Target, a shikimate kinase from Gemmatimonadota: MPRKIWLVGLSGSGKSTVGPILARRLGYRFVDLDREIEARAGESISRMFRRRGEGEFRRLEAAAAARAARKKNVVVATGGGWMARRDIDRTSGGRVRVWLRVRPETAIHRLSREGAGARPLLAGPDPADALATLLAAREAAYAEAEVVLETDGREPEDVVEVALRSLRHFAAGRQGGREGPTDGRTEGQQEN

Starting binder, a 63-residue miniprotein: MTKLEELFFKVMYDLHSDITYEELKEFSKLSKTKEFKKAVKKYIKEVKFYSKIAKKALKKFLK

Predicted complex (target, then binder):
């Protein structure tokens, strides 16, 4: 089982719901990077960005990520823009990134649930299409995650069960299929 | 920071859970302006932290 699990994805993908449940099931700590940044800044990320600029926000974000990376047995919820970064800090090596995928059209529907034109948001060049284009740019970076979980319409507990299976499978494949808990005693389970 | 920049930031840094439907409508109107297209061009040139893929997607707003 990976010791450092980093959840990536859009808001509404369930990082703050799935993350604590997954951490509890593993006996791991849970860290929310956005909450850490806001706590240290004394203000919201939106206000901090407006008042202090992108460079200062990025320094605070990198510092929070570095602090989280020093923790053992941790589930970390990242900000939605984390994986879009060109300069992701690699000192947190040994982490497994889990993309909690929510489709952009589902996220946009959530924002526009009162709007009469919700369906046009998914068709052609309108305001929602512009928003979907921005969101899709971040999803391209998320696709580099080692584990991808579809979350649309799933209960958090179901997502956690799938996450546990996927993370076990990833760890077994990385270790050659019989390493650690899967040595000779479990060879029949892993050799297939 | 202008209202345009604030809305752009909310969308780009996954703060859309704080964005209201009325703000989304305002963003939609602003996204059609010459001022928005200028801001996107400037942001693409100046932003240090975005991948090539993310920058490519932003360029779709210039057409």
């Amino acid at each position: 089982m990976p010791r450092k699990i980093w959840l990536v994805g859009l808001s509404g993908s369930g990082k703050s719901t799935v993350g604590p449940i997954l951490a509890r099931r593993l006996g791991y700590r849970f860290v929310d990077l956005d909450r850490e940044i806001e706590a240290r800044a004394g203000e919201s990320i939106s206000r901090m960005f407006r008042r202090r600029g992108e460079g200062e926000f990025r320094r605070l974000e990198a510092a929070a990520a570095a602090r989280a990376a020093r923790k053992k047995n941790v589930v970390v919820a990242t900000g939605g823009g984390w994986m879009a970064r060109r300069d992701i800090d690699r000192t947190s090596g040994g982490r497994v990134r889990v993309w909690l995928r929510v489709r952009p059209e589902t996220a946009i529907h959530r924002l526009s649930r009162e709007g009469a034109g919700a369906r046009p948001l998914l068709a052609g060049p309108d305001p929602a299409d512009a928003l979907a284009t921005l969101l899709a740019a971040r999803e391209a970076a998320y696709a580099e995650a080692e584990v991808v979980l579809e979350t649309d319409g799933r209960e958090p507990e179901d997502v956690v069960e799938v996450a546990l299976r996927s993370l076990r499978h990833f760890a077994a494949g990385r270790q050659g299929g019989r390493e650690g808990p899967t040595d000779g005693r479990t060879e029949g389970q892993q050799e297939n | 920071m202008t209202k345009l920049e604030e809305l752009f930031f909310k969308v780009m840094y996954d703060l859309h859970s704080d964005i209201t439907y009325e703000e989304l409508k305002e963003f939609s109107k602003l996204s059609k302006t010459k001022e928005f297209k200028k801001a996107v061009k400037k942001y693409i040139k100046e932003v240090k932290f975005y991948s090539k893929i993310a920058k490519k997607a932003l360029k779709k707003f210039l057409k």

The site is largely helical, with loops around the target's Ser11 and Gly80, and mixes hydrophobic side chains with charged ones. Every structure and binding effect described here is computed, not measured. Each step makes substitutions in the incumbent, the best binder so far, and is compared with it.

## Step 1

The starting binder cannot be placed reliably, so its Phe9 and Ala54 have no assignable partners. What are F9L and A54R likely to do to binding?

Prediction: Likely diminish it. The variant has no dependable position either, so contacts offer no explanation. The starting design remains the incumbent.

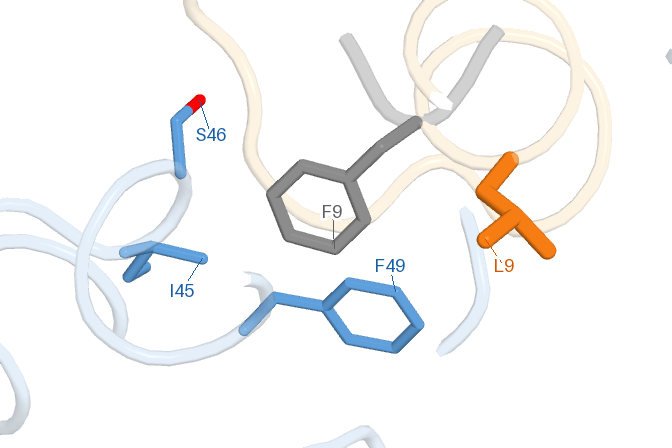
F9L near the target's Ile45, Ser46 and Phe49, with old side chains gray, new ones orange and target residues blue. These views use one predicted model apiece and draw its polar contacts as dashes; only those that persist from model to model count as bonds in the text.

## Step 2

The binder's Lys10, Ser17 and Tyr50 also lack assignable partners. Do K10M, S17E and Y50L improve modelled binding?

Prediction: Yes, and all three are carried forward. A defined pose emerges, with Met10 against the target's Ser46 and Arg50, Glu17 grazing its Ser11, and Leu50 brushing its Ala84. Replacing lysine with methionine may remove repulsion from Arg50, though no single substitution can be credited.

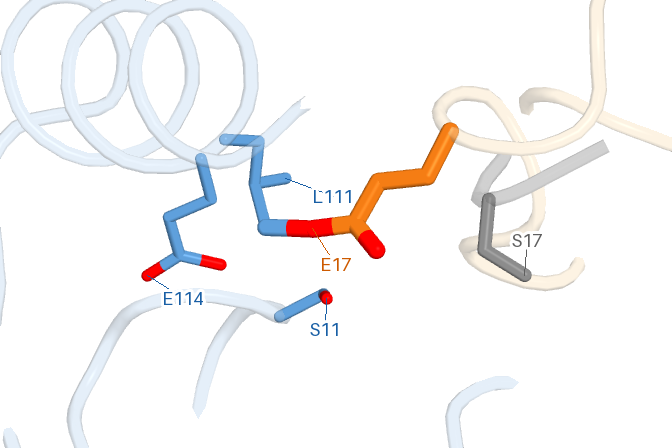
S17E with the target's Ser11, Leu111 and Glu114, the old binder overlaid on the new pose.

## Step 3

Leu15 rests on the target's Ile45 and Phe49, and Ser28 on its Pro127. Would L15G and S28L likely compromise the binder's hold?

Prediction: Yes, likely compromising it. The pose becomes uncertain, and the incumbent stays. Glycine removes a hydrophobic side chain and makes the loop more flexible, either of which could contribute.

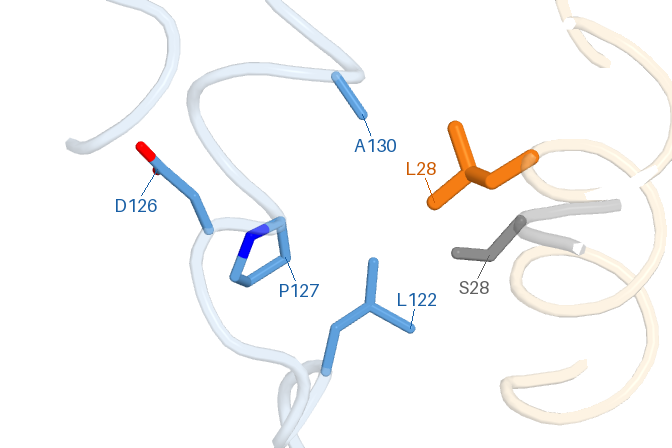
S28L near the target's Asp126, Pro127 and Ala130.

## Step 4

Met10 meets the target's Ser46 and Arg50, His16 its Leu131 and Leu135, and Leu50 just reaches its Ala84. What are M10E, H16F and L50V likely to do to binding?

Prediction: Likely diminish it greatly. No reliable pose remains, and the set is dropped. Glutamate might seem suited to arginine, and phenylalanine to leucines, but shape may matter more here than such simple pairings.

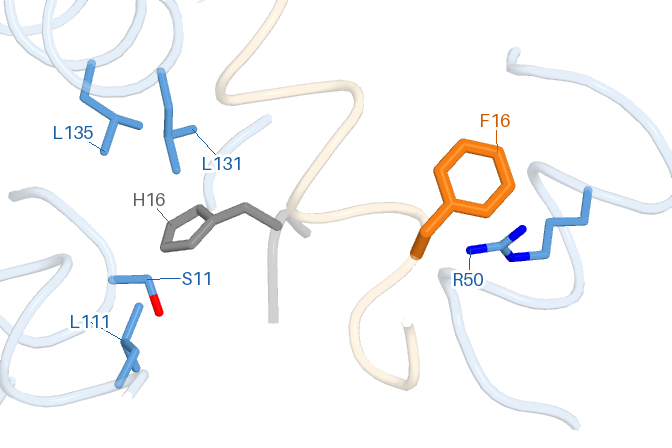
H16F overlaid on the earlier pose, near the target's Ser11, Leu131 and Leu135.

## Step 5

Met10 lies against the target's Ser46 and Arg50. Tyr13 contacts its Phe49, Phe57 and Gly81 and hydrogen-bonds to its Glu54. Do M10K and Y13S improve modelled binding?

Prediction: No, they make it worse and are rejected. The binder loses its defined placement. Serine is probably too small to replace the ring, while lysine returns a positive charge to the neighborhood of Arg50.

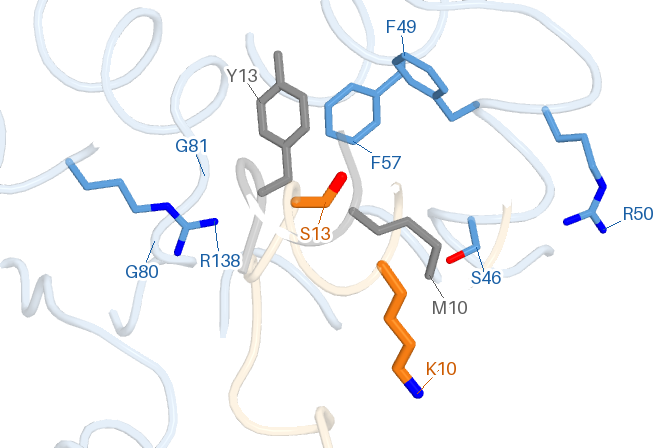
Y13S and M10K with the target's Ser46, Phe49, Arg50 and Phe57.

## Step 6

Glu6 forms a salt bridge with the target's Arg50, Leu50 grazes its Ala84, and Ala57 sits on its Ala137. Would E6R, L50E and A57V likely compromise the hold?

Prediction: Yes, likely loosening it. The pose is no longer clear, and none is kept. Reversing the charge at position 6 plausibly turns attraction into repulsion, although the other substitutions may share the cost.

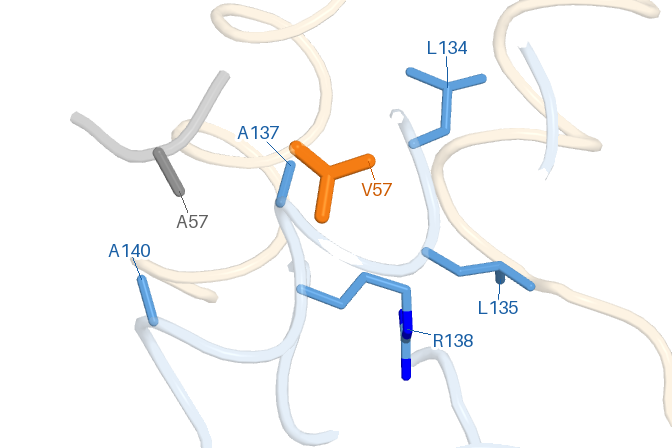
A57V overlaid on the earlier pose, near the target's Leu134, Ala137 and Ala140.

## Step 7

Glu6 pairs with the target's Arg50, Tyr13 nestles among its Phe49, Glu54, Phe57 and Gly81, and Phe61 covers its Thr133 and Leu134. What are E6K, Y13S and F61K likely to do to binding?

Prediction: Likely diminish it sharply. The variant cannot be placed and is discarded. Stripping away aromatic packing while setting a positive charge beside Arg50 probably undermines several parts of the interface at once.

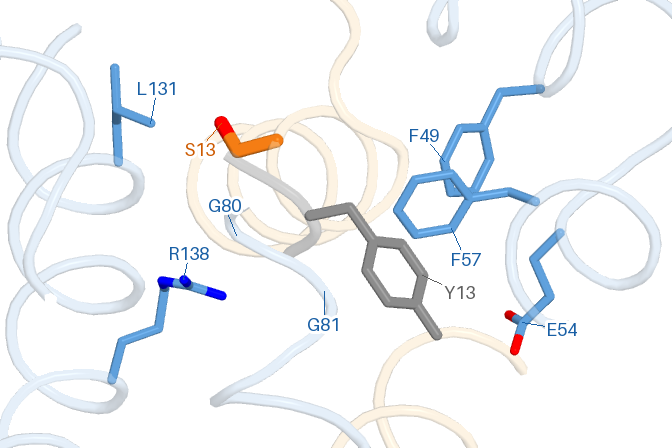
Y13S overlaid on the earlier pose, among the target's Phe49, Glu54, Phe57 and Gly81.

## Step 8

Ser28 touches the target's Pro127, Ile53 its Ala140, Ala141 and Glu144, and Ala57 its Ala137. Do S28N, I53K and A57I improve modelled binding?

Prediction: Yes, giving a new incumbent. Asn28 meets the target's Leu121, Lys53 retains only Ala140, and Ile57 spans Thr133, Ala136 and Ala137. The binder's Tyr13 gains a hydrogen bond to the target's Arg58, while His16 leaves the target's Leu131 and Leu135.

Alanines leave room on a helix surface, which isoleucine may fill well. That remains an inference, since the similar valine accompanied a loss in step 6 and neither is tested alone.

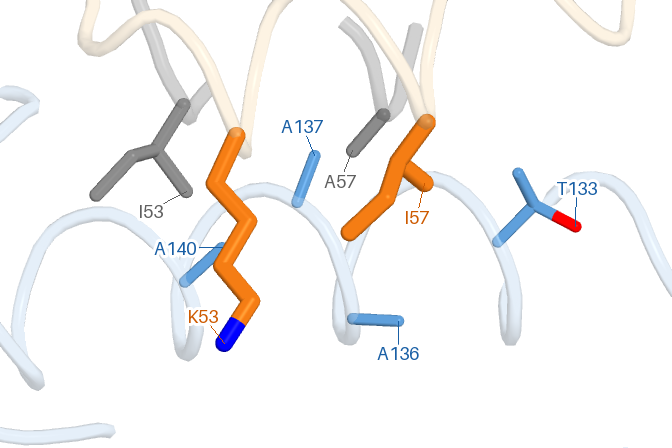
A57I and I53K with the target's Thr133, Ala136, Ala137 and Ala140, the old binder overlaid on the new pose.

## Step 9

Asp18 contacts the target's Ser46 and makes a backbone hydrogen bond to its Arg50. Ile19 brushes that arginine, and Ser31 the target's Ala130. Would D18Q, I19L and S31P likely compromise the hold?

Prediction: Yes, likely severely. No trustworthy pose is found, and the incumbent stands. Proline may disrupt the binder's second helix, and glutamine removes a negative charge near Arg50.

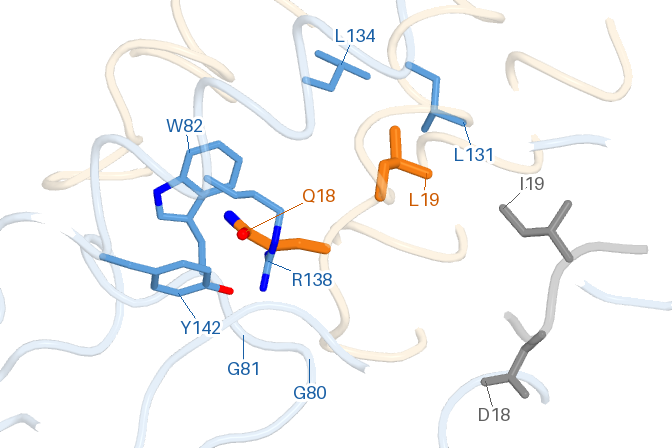
D18Q and I19L overlaid on the earlier pose, with the target's Trp82, Leu131, Leu134 and Arg138.

## Step 10

Asp14 hydrogen-bonds to the target's Ser11 and forms a salt bridge with its Arg138. Phe61 lies across its Ala130, Thr133 and Leu134. What are D14P and F61Y likely to do to binding?

Prediction: Likely diminish it greatly. The placement turns uncertain, and both are rejected. Proline cannot reproduce aspartate's polar bonds and constrains the loop, while tyrosine may push a hydroxyl into a mostly nonpolar patch.

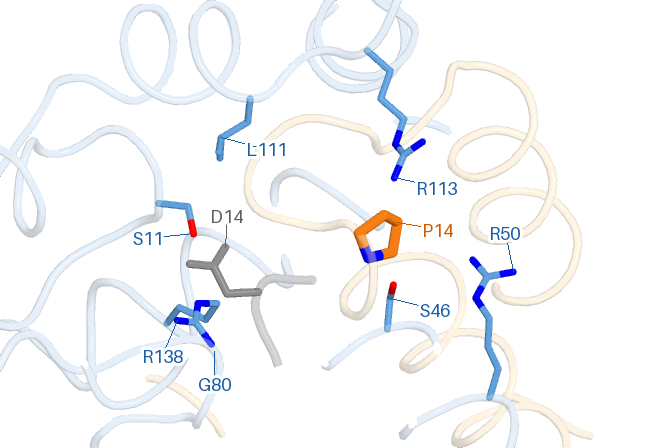
D14P overlaid on the earlier pose, near the target's Ser11 and Arg138.

## Step 11

Tyr21 rests on the target's Gly117, Glu23 forms a salt bridge with its Arg50, and Tyr43 contacts its Trp82. Do Y21K, E23Y and Y43E improve modelled binding?

Prediction: No, they make it far worse and are dropped. The binder has no settled position, plausibly because it gives up both aromatic contacts and an acidic partner for Arg50.

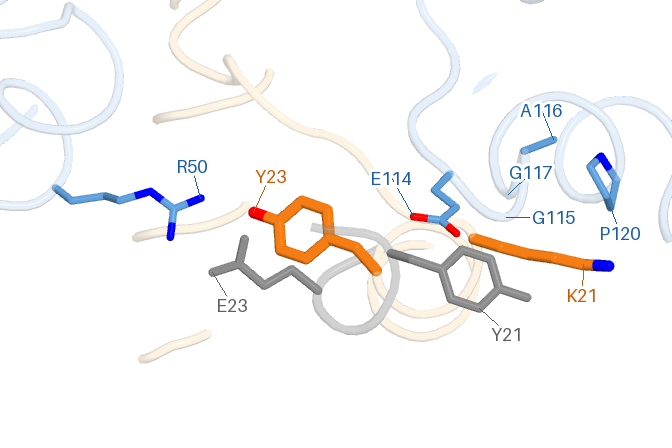
Y21K and E23Y overlaid on the earlier pose, with the target's Arg50, Glu114 and Gly117.

## Step 12

Phe9 leans on the target's Phe49 and Glu54, while Lys59 has no lasting partner. Would F9N and K59E likely compromise the hold?

Prediction: Unlikely; the hold would probably tighten greatly, and both are carried forward. The pose shifts. Asn9 keeps the contact with the target's Phe49, and Glu59 still has no steady partner. The binder's Tyr13 trades the target's Arg58 for a hydrogen bond to Asp34, Met1 reaches the target's Arg50, and His16 leaves its Leu111.

A smaller residue at position 9 may let the helix settle differently, and reduced positive charge may suit this arginine-rich site. The two effects cannot be separated.

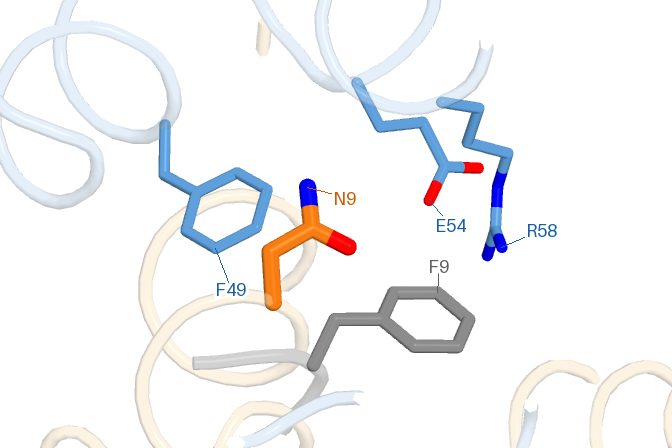
F9N with the target's Phe49, Glu54 and Arg58.

## Step 13

Asn9 touches the target's Phe49. Met12 lies on its Leu134 and makes a backbone hydrogen bond to its Arg138. What are N9E and M12D likely to do to binding?

Prediction: Likely diminish it sharply. The pose becomes unreliable, and neither is kept. Charged carboxylates are probably costly to bury against phenylalanine and leucine, even with arginines nearby.

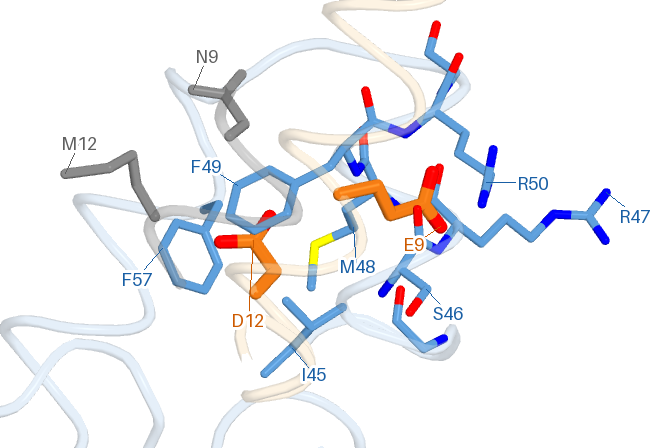
M12D and N9E overlaid on the earlier pose, with the target's Ile45, Phe49 and Arg50.

## Step 14

Met10 contacts the target's Ser46, Phe49 and Arg50. The binder's own Phe49 lies along the target's Arg86, Asp87 and Arg90, with a backbone hydrogen bond to Arg86, and Lys53 grazes the target's Ala140. Do M10L, F49Q and K53W improve modelled binding?

Prediction: No, they make it far worse, so the incumbent stays. Leu10 keeps methionine's partners, but Gln49 only brushes the target's Arg86 and Glu144, and Trp53 its Ala140 and Ala141. Tyr13 also loses the target's Asp34 and Ile45. Removing a flat ring that suits arginine side chains is one plausible cause.

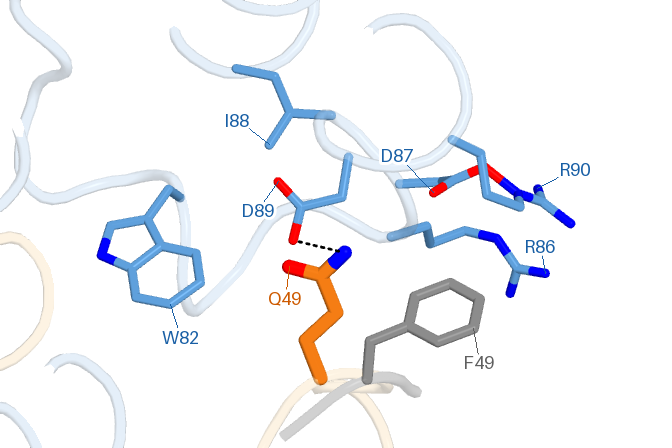
F49Q with the target's Arg86, Asp87 and Arg90.

## Step 15

Glu17 makes a backbone hydrogen bond to the target's Arg110. Asp18 hydrogen-bonds to its Ser46 and, through backbone, to its Arg50. Would E17L and D18E likely compromise the hold?

Prediction: Yes, likely severely, and both are discarded. Leu17 merely grazes the target's Ile108. Glu18 keeps the Arg50 bond but not the one to Ser46. The binder's His16 and Ile19 also lose their bonds to Arg110, suggesting that the loop depends on a precise shape.

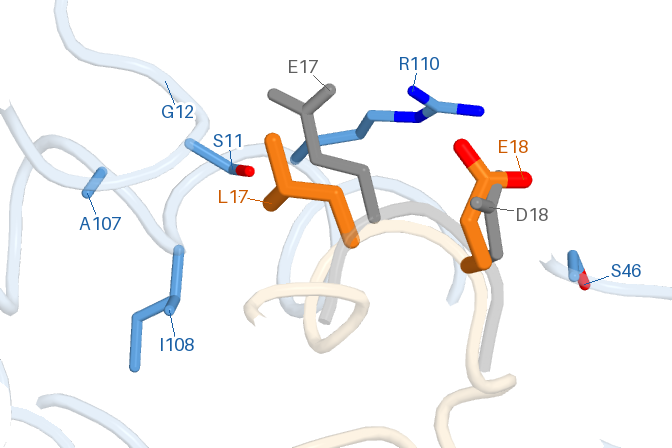
D18E and E17L with the target's Ser46, Ile108 and Arg110.

## Step 16

Phe27 covers the target's Ala130 and Leu134. Asn28 touches its Pro127 and hydrogen-bonds to the backbone of Ala130, which Ser31 just reaches. What are F27Y, N28K and S31V likely to do to binding?

Prediction: Likely diminish it greatly, so none is kept. The binder adopts a different pose, with Tyr27 and Lys28 on the target's Thr133 and Val31 lacking a steady partner. Lys28 gains a salt bridge to the target's Asp129, which apparently cannot repay the lost fit.

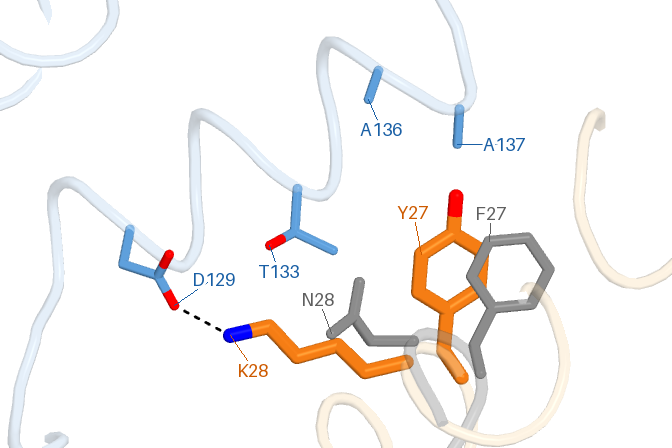
N28K and F27Y with the target's Asp129 and Thr133, the old binder overlaid on the new pose.

## The resulting design

The best design comes from step 12 and carries K10M, S17E, Y50L, S28N, I53K, A57I, F9N and K59E. Its modelled interface is well defined, and it is predicted to bind far better than the start.

Final binder: MTKLEELFNMVMYDLHEDITYEELKEFNKLSKTKEFKKAVKKYIKEVKFLSKKAKKILEKFLK

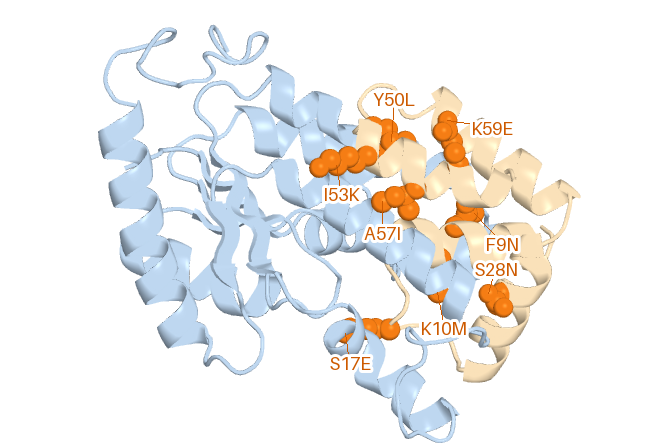
The final complex, with the target pale blue, the binder pale orange and side chains that differ from the start as orange spheres.

## What this target wants

The predictions favor a binder that covers two hydrophobic patches. Around the target's Ile45, Phe49 and Phe57, they favor Met10, Leu15 and Tyr13, whose hydroxyl can bond to the target's Asp34, alongside a small, neutral Asn9. Along the target's helix from Ala130 to Ala137, they favor nonpolar Met12, Phe27, Ile57 and Phe61. The binder's Phe49 adds an aromatic face against the target's Arg86 and Arg90.

Among polar contacts, they favor acids facing arginines: Glu6 and Glu23 for the target's Arg50, and Asp14 for its Arg138. Short side chains suit the hydrogen bonds from Asp18 to the target's Ser46 and from Asn28 to its Ala130 backbone, and the binder's loop at 16 to 19 should keep its backbone bonds to the target's Arg110.

They disfavor positive charge beside Arg50, charges on the hydrophobic patches, proline at positions 14 and 31, and removing the rings at 13, 49 and 61. Because every step combines substitutions, these preferences at individual positions remain inferences.